# Editing a nanobody against a PilZ domain protein

The target is a PilZ domain-containing protein from Psychromonas.

Target sequence: MLITHDERRVFQRMEVKANVKIIKGEMEISGLCNDLSSTGMSLQVMEPVLRAGDNIKVILDTQNSRFVPLDVEANVLRVKEEAGRFIAAIEFTNFN

Starting nanobody, numbered sequentially along the chain: EVQLVESGGGLVQAGGSLRLSCVASGILSLSNNLAWYRQPPGNERDWVATILFGFTEYADSVKGRFTVSRDNAKNTLYLQMNSLEPEDTATYYCWDEERGIWGQGTLVTVSS

Folding the sequences together gives this model.
Amino acid sequence: MLITHDERRVFQRMEVKANVKIIKGEMEISGLCNDLSSTGMSLQVMEPVLRAGDNIKVILDTQNSRFVPLDVEANVLRVKEEAGRFIAAIEFTNFN
Amino acid sequence: EVQLVESGGGLVQAGGSLRLSCVASGILSLSNNLAWYRQPPGNERDWVATILFGFTEYADSVKGRFTVSRDNAKNTLYLQMNSLEPEDTATYYCWDEERGIWGQGTLVTVSS
Repeated sequence: MLITHDERRVFQRMEVKANVKIIKGEMEISGLCNDLSSTGMSLQVMEPVLRAGDNIKVILDTQNSRFVPLDVEANVLRVKEEAGRFIAAIEFTNFN
Repeated sequence: EVQLVESGGGLVQAGGSLRLSCVASGILSLSNNLAWYRQPPGNERDWVATILFGFTEYADSVKGRFTVSRDNAKNTLYLQMNSLEPEDTATYYCWDEERGIWGQGTLVTVSS
């Protein structure tokens, strides 16, 4: 479940399967974006490296060479384990 | 006070092509989450295509024929419509999801 900061509107989510690079401190982590909205995304990682409250940077290649990759700062809202994977809901805090 | 303005509609024969444009008036830029909808005569407004941070999705009825794109330098959203069919006849609307605003629409008529 993605969380938006607009309490009156839930922004439409797009289901994407796109590789992301996640930066937490000095650690680089590979993951997958499951879905995306204008205010957040659902991330999947294979290792238990993200925790609620973490501040991370996410870089998402849009697979369209005419667009600059998405490069955002985000806060991890929650993480759950599902089918041997870790699913993080994140909220964008700053766009680069 | 921000308005979206569509253009590029008109009359075209089946099999033809049109490119629609949508620009935001005023000093604000189009958001990262934009879509095209269409309203066939006498019907409800139907989703056509979405572009979100460069990712695109299409309604099944237009896949392979329509392409949504944007040009950030021109603050413009586009819809390239190819292989047009009479069933594509509708008023086409630009939608900015983040701002919650519609354009005024541009009429596309596809004749046999």

All structures and binding effects here are computed predictions, not measurements.

## Around the target's Arg9 and Gln12

Which binds more strongly, the Glu97Asp variant or the starting baseline?

Prediction: Neither; they look equivalent, so the baseline stays. The shorter CDR3 acid loses a backbone hydrogen bond to target Arg9. New contacts may compensate, including a salt bridge from binder Asp46 to target Arg8.

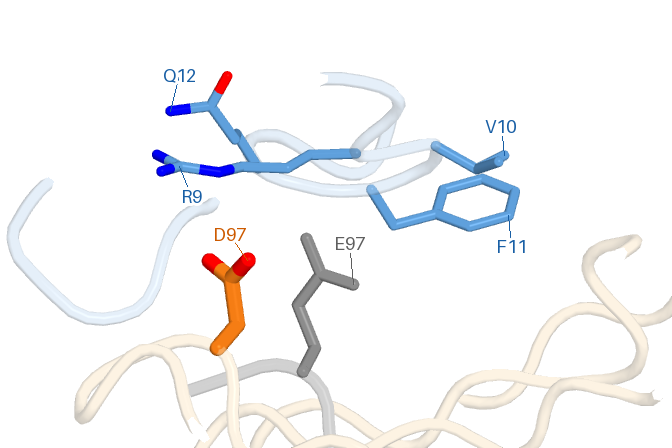
Glu97Asp beside target Arg9, Phe11 and Gln12, with the old side chain gray, the new one orange and target residues blue. Here and below, any dashes link polar atoms that lie close in one sampled model; only those that persist from model to model count as bonds in the text.

Does Asn33Ser qualify as an improvement?

Prediction: It qualifies; binding goes up, and this becomes the baseline. Both CDR1 side chains only graze the target, but binder Thr50 now hydrogen-bonds to target Gln12 and binder Glu97 meets target Phe11. The smaller serine may let its neighbors settle closer.

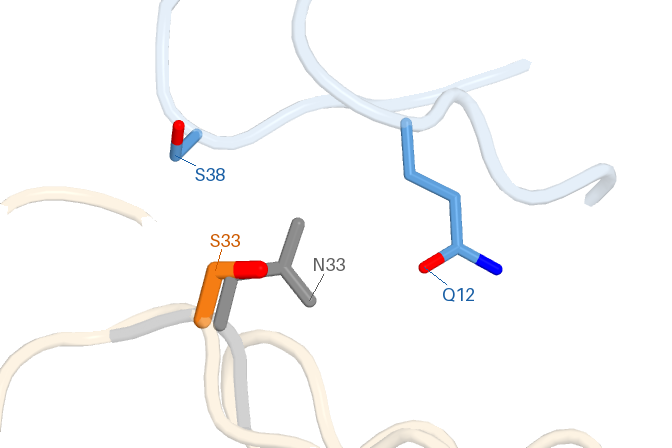
Asn33Ser with target Gln12 and Ser38.

## CDR2 and its neighbors

What does Phe55Val/Thr56Ile do to binding?

Prediction: It weakens binding, and the pair is dropped. In CDR2, valine keeps target Met14, Val16 and Thr62 but loses the ring's contacts with Ala18, Leu36 and Leu60. Ile56 only brushes the target, so lost nonpolar packing is a plausible cause.

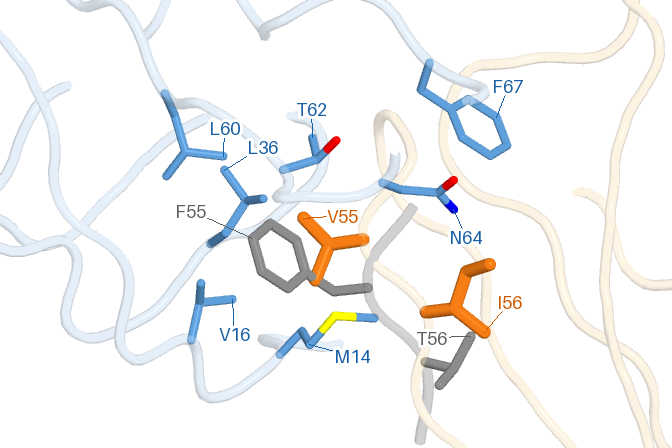
Phe55Val/Thr56Ile with target Met14, Val16, Leu36, Leu60 and Phe67.

Does Gly54Phe/Glu97Asp raise, lower or preserve binding?

Prediction: It raises binding, and both edits join the baseline. Where glycine hardly reached the target, Phe54 lies against target Leu60, Thr62, Phe67 and Leu70, a largely nonpolar surface suited to a ring. Asp97 keeps glutamate's contacts and adds a salt bridge to target Arg9. Glu97Asp alone was neutral on an earlier baseline, which points toward Phe54 without isolating it.

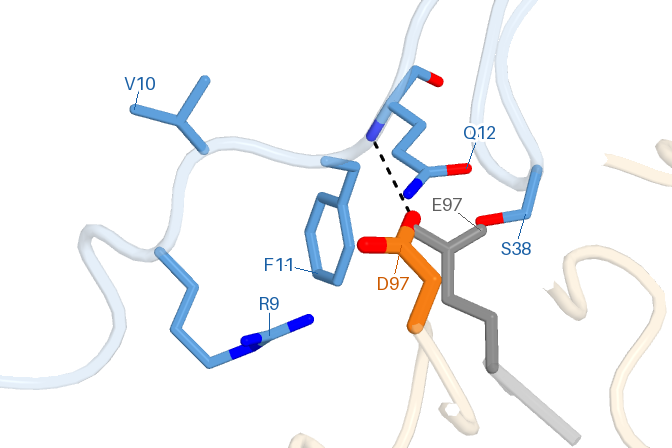
The Glu97Asp edit with target Arg9, Phe11 and Gln12.

Does the Ala35Tyr/Thr56Met variant hold the target more tightly?

Prediction: Seemingly not; its grip loosens greatly, and it is discarded. Neither position makes much contact before or after, yet binder Thr50 and Asp97 lose their hydrogen bonds to target Gln12 and Arg9, respectively. The bulky tyrosine near Gln12 may disturb them, though Met56 could contribute.

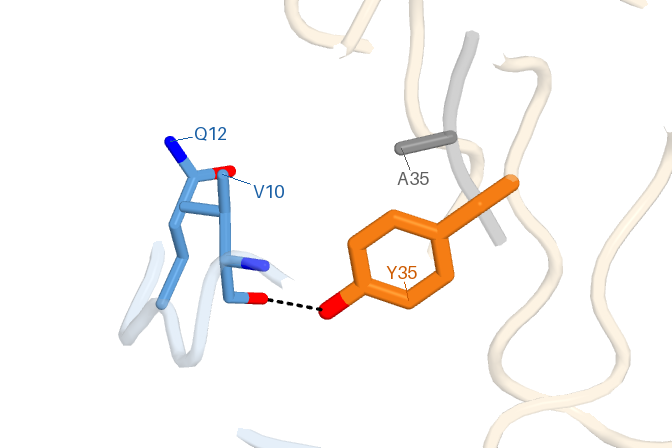
The Ala35Tyr edit with target Val10 and Gln12.

Does Asn32Phe/Phe55Trp bind more or less avidly than the baseline?

Prediction: Far less avidly, so the baseline stands. Binder Asn32 only skimmed target Phe95, while Phe55 was well packed. Either larger side chain could crowd the interface, but the variant has no reliable pose to show this.

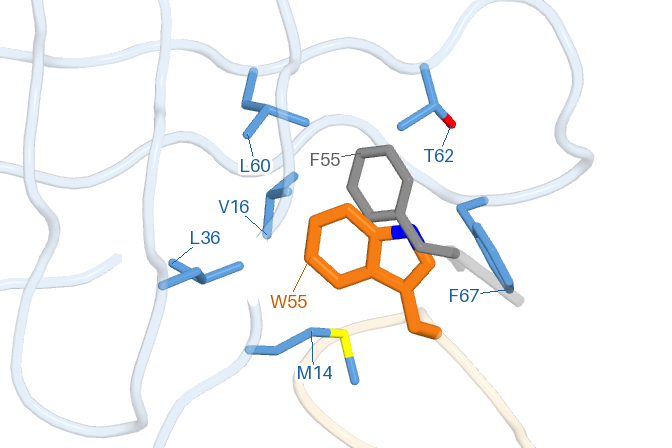
The Phe55Trp edit with target Met14, Val16, Leu36, Leu60 and Thr62.

How does Leu52Met/Asp97His rank against the baseline?

Prediction: The baseline binds far more strongly and is kept. Binder Leu52 rested on target Met14 and Leu36 through Ser38, and histidine removes the negative charge facing target Arg9. With the new pose uncertain, neither edit can be singled out.

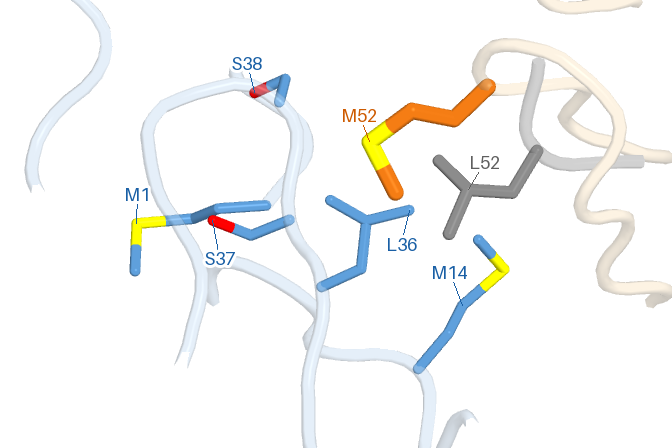
The Leu52Met edit with target Met14, Leu36, Ser37 and Ser38.

Is Phe55Val alone worth keeping?

Prediction: No; binding goes down. Valine retains target Met14 but loses Val16, Leu36, Leu60 and Thr62. This isolates the edit and suggests that a nonpolar side chain here also needs enough reach to span the patch.

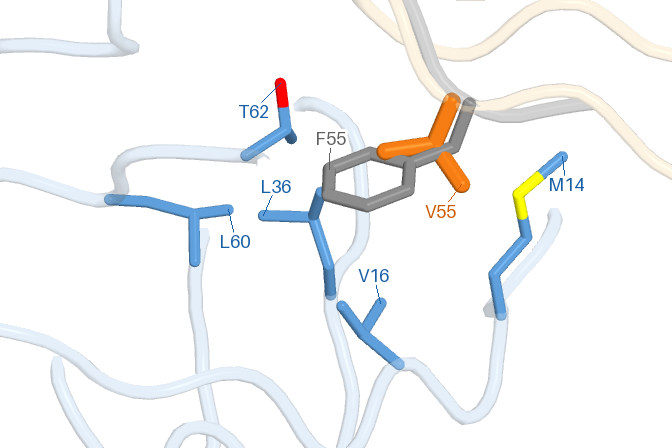
Phe55Val with target Met14, Val16, Leu36, Leu60 and Thr62.

## Polar and nonpolar contacts across the loops

What effect does Ser33Arg/Asp97Ser have?

Prediction: It weakens binding sharply and is not kept. Arginine adds bulk where a small residue had helped, and serine cannot replace Asp97's salt bridge to target Arg9. Either might matter, but no dependable pose emerges.

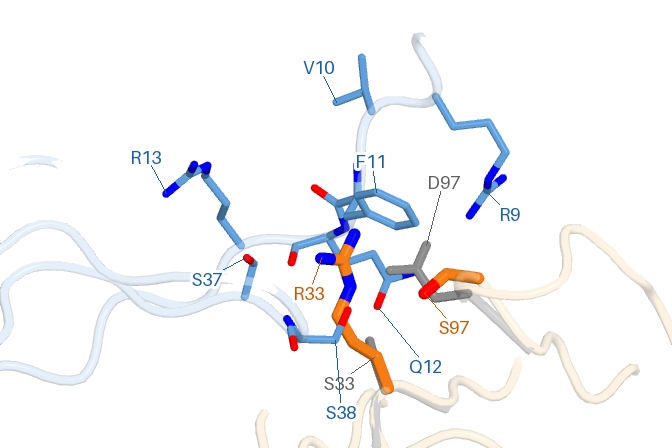
Ser33Arg/Asp97Ser laid onto the baseline pose, with target Arg9, Gln12 and Ser38.

Does binding rise, fall or hold with Ser33Ile/Asp97Glu?

Prediction: It falls steeply, leaving the baseline unchanged. The variant cannot be placed with confidence. Earlier baselines tolerated Glu97, so suspicion falls on the branched, nonpolar Ile33 near polar target Gln12 and Ser38.

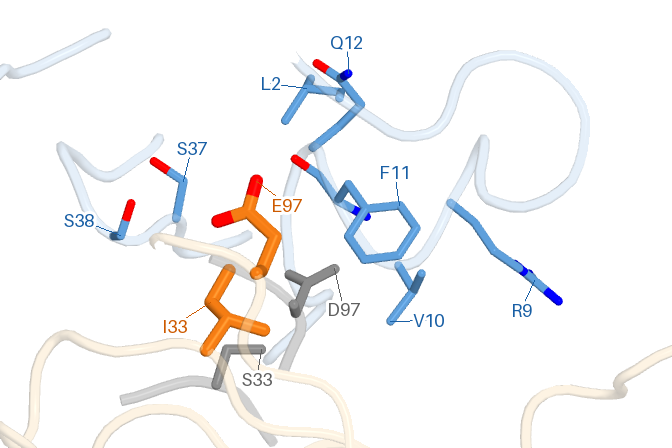
Ser33Ile/Asp97Glu with target Arg9, Gln12 and Ser38.

Does Phe55Leu/Asp97Glu tighten the hold?

Prediction: Seemingly not; the grip loosens, and the pair is set aside. Leucine keeps target Met14 and Val16 but misses Leu36, Leu60 and Thr62. Glu97 keeps its hydrogen bonds but loses the salt bridge to target Arg9. Both losses could count.

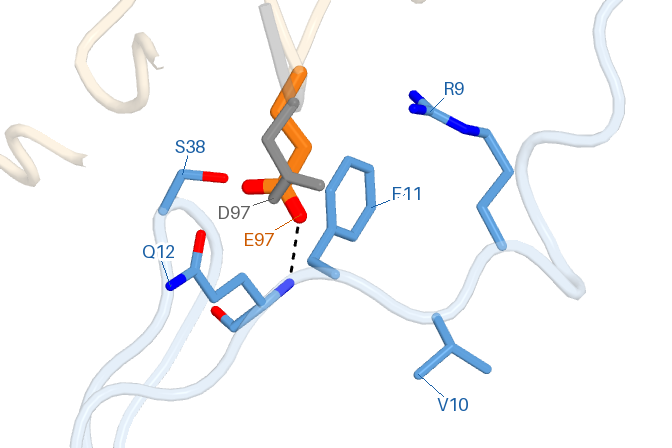
The Asp97Glu edit with target Arg9, Phe11 and Gln12.

Is Thr50Ile/Phe53Lys a more or less avid binder?

Prediction: Much less avid, and it is dropped. Isoleucine lacks Thr50's hydroxyl for bonding to target Gln12. Lysine puts a charge where Phe53 met target Leu36, Leu70, Phe92 and Phe95, an oily cluster. Both look costly, though there is no trustworthy pose to check.

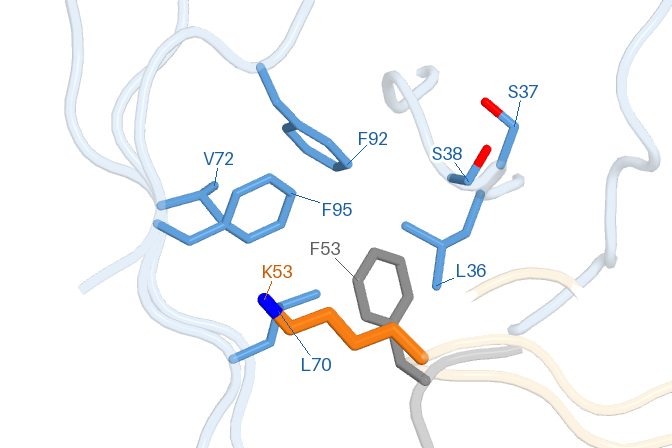
Phe53Lys laid onto the baseline pose, with target Leu36, Leu70, Phe92 and Phe95.

## CDR3 and its surroundings

Which binds more strongly, Glu98Gly or the baseline?

Prediction: The baseline, by a wide margin, so it stays. Glycine loses Glu98's contact with target Ser38, the pose shifts, and binder Thr50 and Asp97 lose hydrogen bonds to target Gln12 and Arg9. Glu98 may steady CDR3 in a way that flexible glycine cannot.

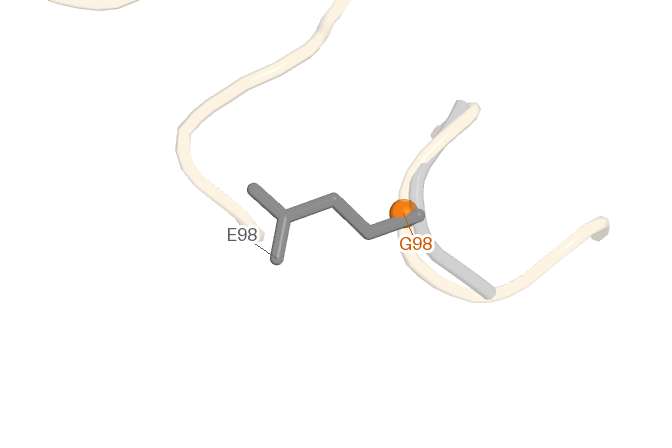
Glu98Gly, with the old binder laid onto the new pose and no target residue close enough to draw.

Does Ser29Arg/Gly100Asp earn a place in the design?

Prediction: It does; binding goes up, and both edits enter the baseline. Position 29 in CDR1 has no lasting target contact either way. Asp100 packs against target Arg9 and forms a salt bridge where glycine barely reached. Binder Ser33 also gains a hydrogen bond to target Gln12, and binder Trp95 packs against that glutamine. The second acid at Arg9 is the likelier cause, though it is not tested alone.

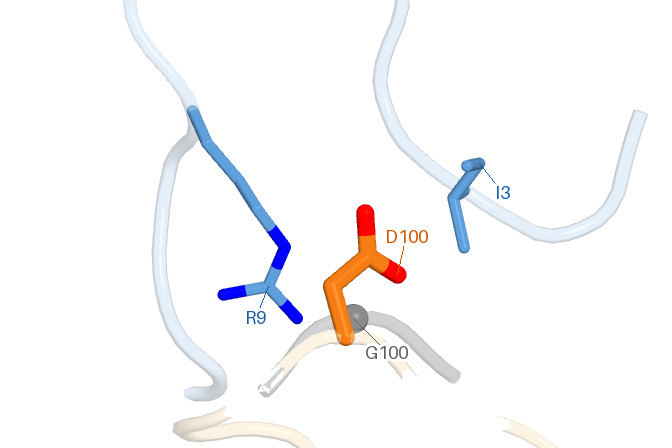
The Gly100Asp edit with target Ile3 and Arg9.

How does Ser33Thr/Asp97Ile affect binding?

Prediction: It weakens binding greatly and is rejected. Thr33 loses serine's hydrogen bond to target Gln12, and nonpolar Ile97 keeps only target Phe11, giving up the salt bridge and hydrogen bonds. The pose shifts, and binder Phe54 loses target Leu60 and Thr62, suggesting that the polar contacts help position CDR2.

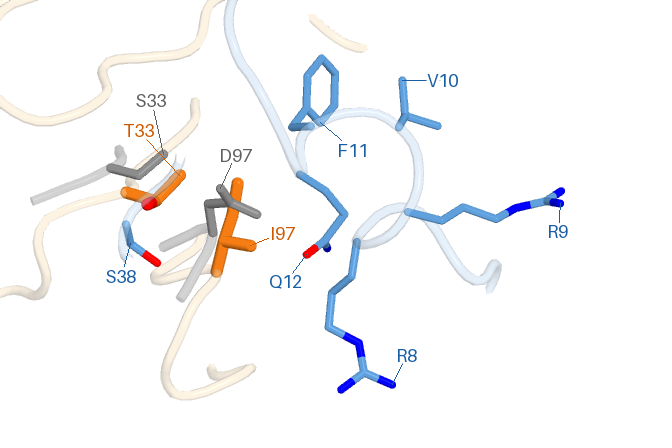
Ser33Thr/Asp97Ile with target Arg9, Phe11, Gln12 and Ser38.

Does Asp97Phe/Glu98Met increase, reduce or preserve binding?

Prediction: It reduces binding severely, so the baseline holds. Two acids that contacted target Arg9, Gln12 and Ser38 become nonpolar, probably a poor match for those partners. No credible pose is available to separate the edits.

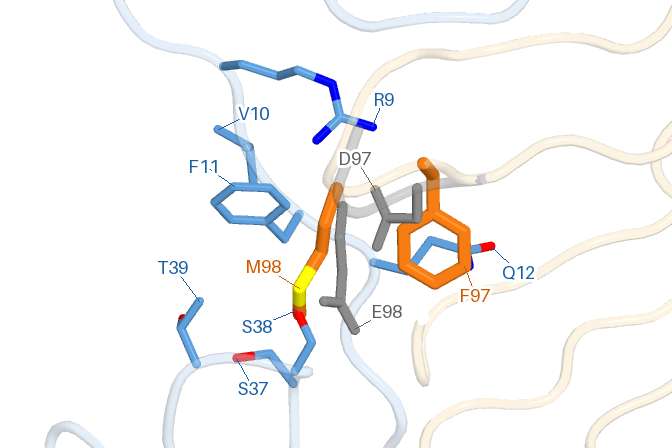
Asp97Phe/Glu98Met laid onto the baseline pose, with target Arg9, Gln12 and Ser38.

## CDR2 beside the target's Phe67

Does the Phe54Ile variant grip more tightly?

Prediction: Seemingly not; it is far looser, and Phe54 stays. Isoleucine keeps target Phe67 but loses Leu60, Thr62 and Leu70. The broad ring appears to cover a surface that a shorter, branched side chain cannot.

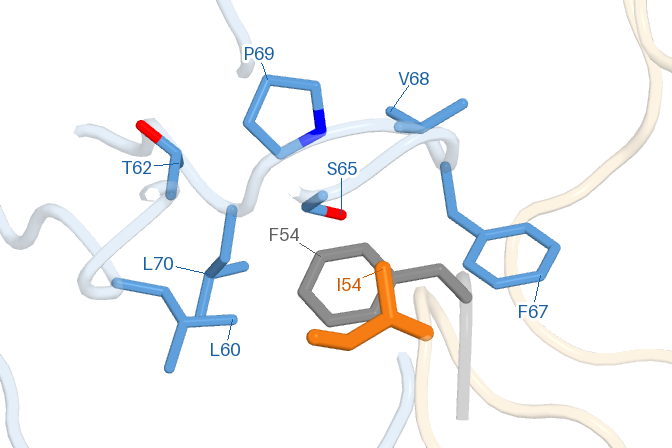
Phe54Ile with target Leu60, Thr62, Phe67 and Leu70.

## What this target wants

The best design carries Ser29Arg/Asn33Ser/Gly54Phe/Glu97Asp/Gly100Asp. It has a confidently modelled interface and is predicted to bind far better than the start.

Final sequence: EVQLVESGGGLVQAGGSLRLSCVASGILRLSNSLAWYRQPPGNERDWVATILFFFTEYADSVKGRFTVSRDNAKNTLYLQMNSLEPEDTATYYCWDDERDIWGQGTLVTVSS

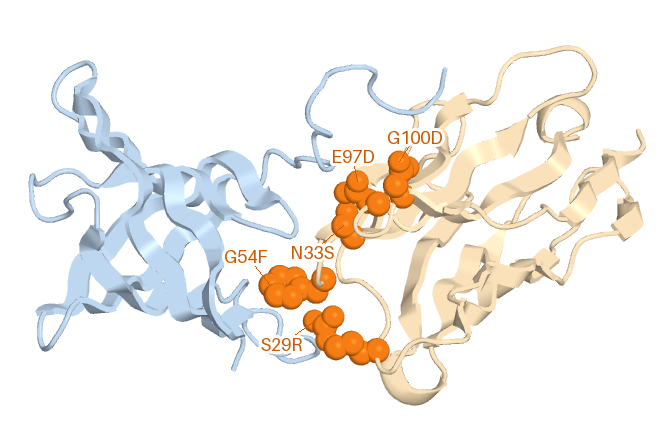
The final complex, with the target pale blue, the binder pale orange and the changed side chains as orange spheres.

The predictions favor a nonpolar CDR2, with Leu52 and phenylalanines at 53, 54 and 55 covering target Met14, Val16, Leu36, Leu60, Phe67, Leu70, Phe92 and Phe95. The evidence is firmest at 54 and 55, where smaller aliphatic replacements fare worse on their own.

They also favor polar partners for the target's N-terminal loop: Asp97 and Asp100 against Arg9, and the small hydroxyl side chains of Ser33 and Thr50 against Gln12. Binder Glu98 is best kept beside target Ser38.

The changes to avoid are shrinking the rings at 54 or 55 and placing glycine at 98. On the weaker evidence of paired edits, the predictions also disfavor extra bulk at 32, 33, 35 or 55, a charge at 53, and loss of the acid at 97.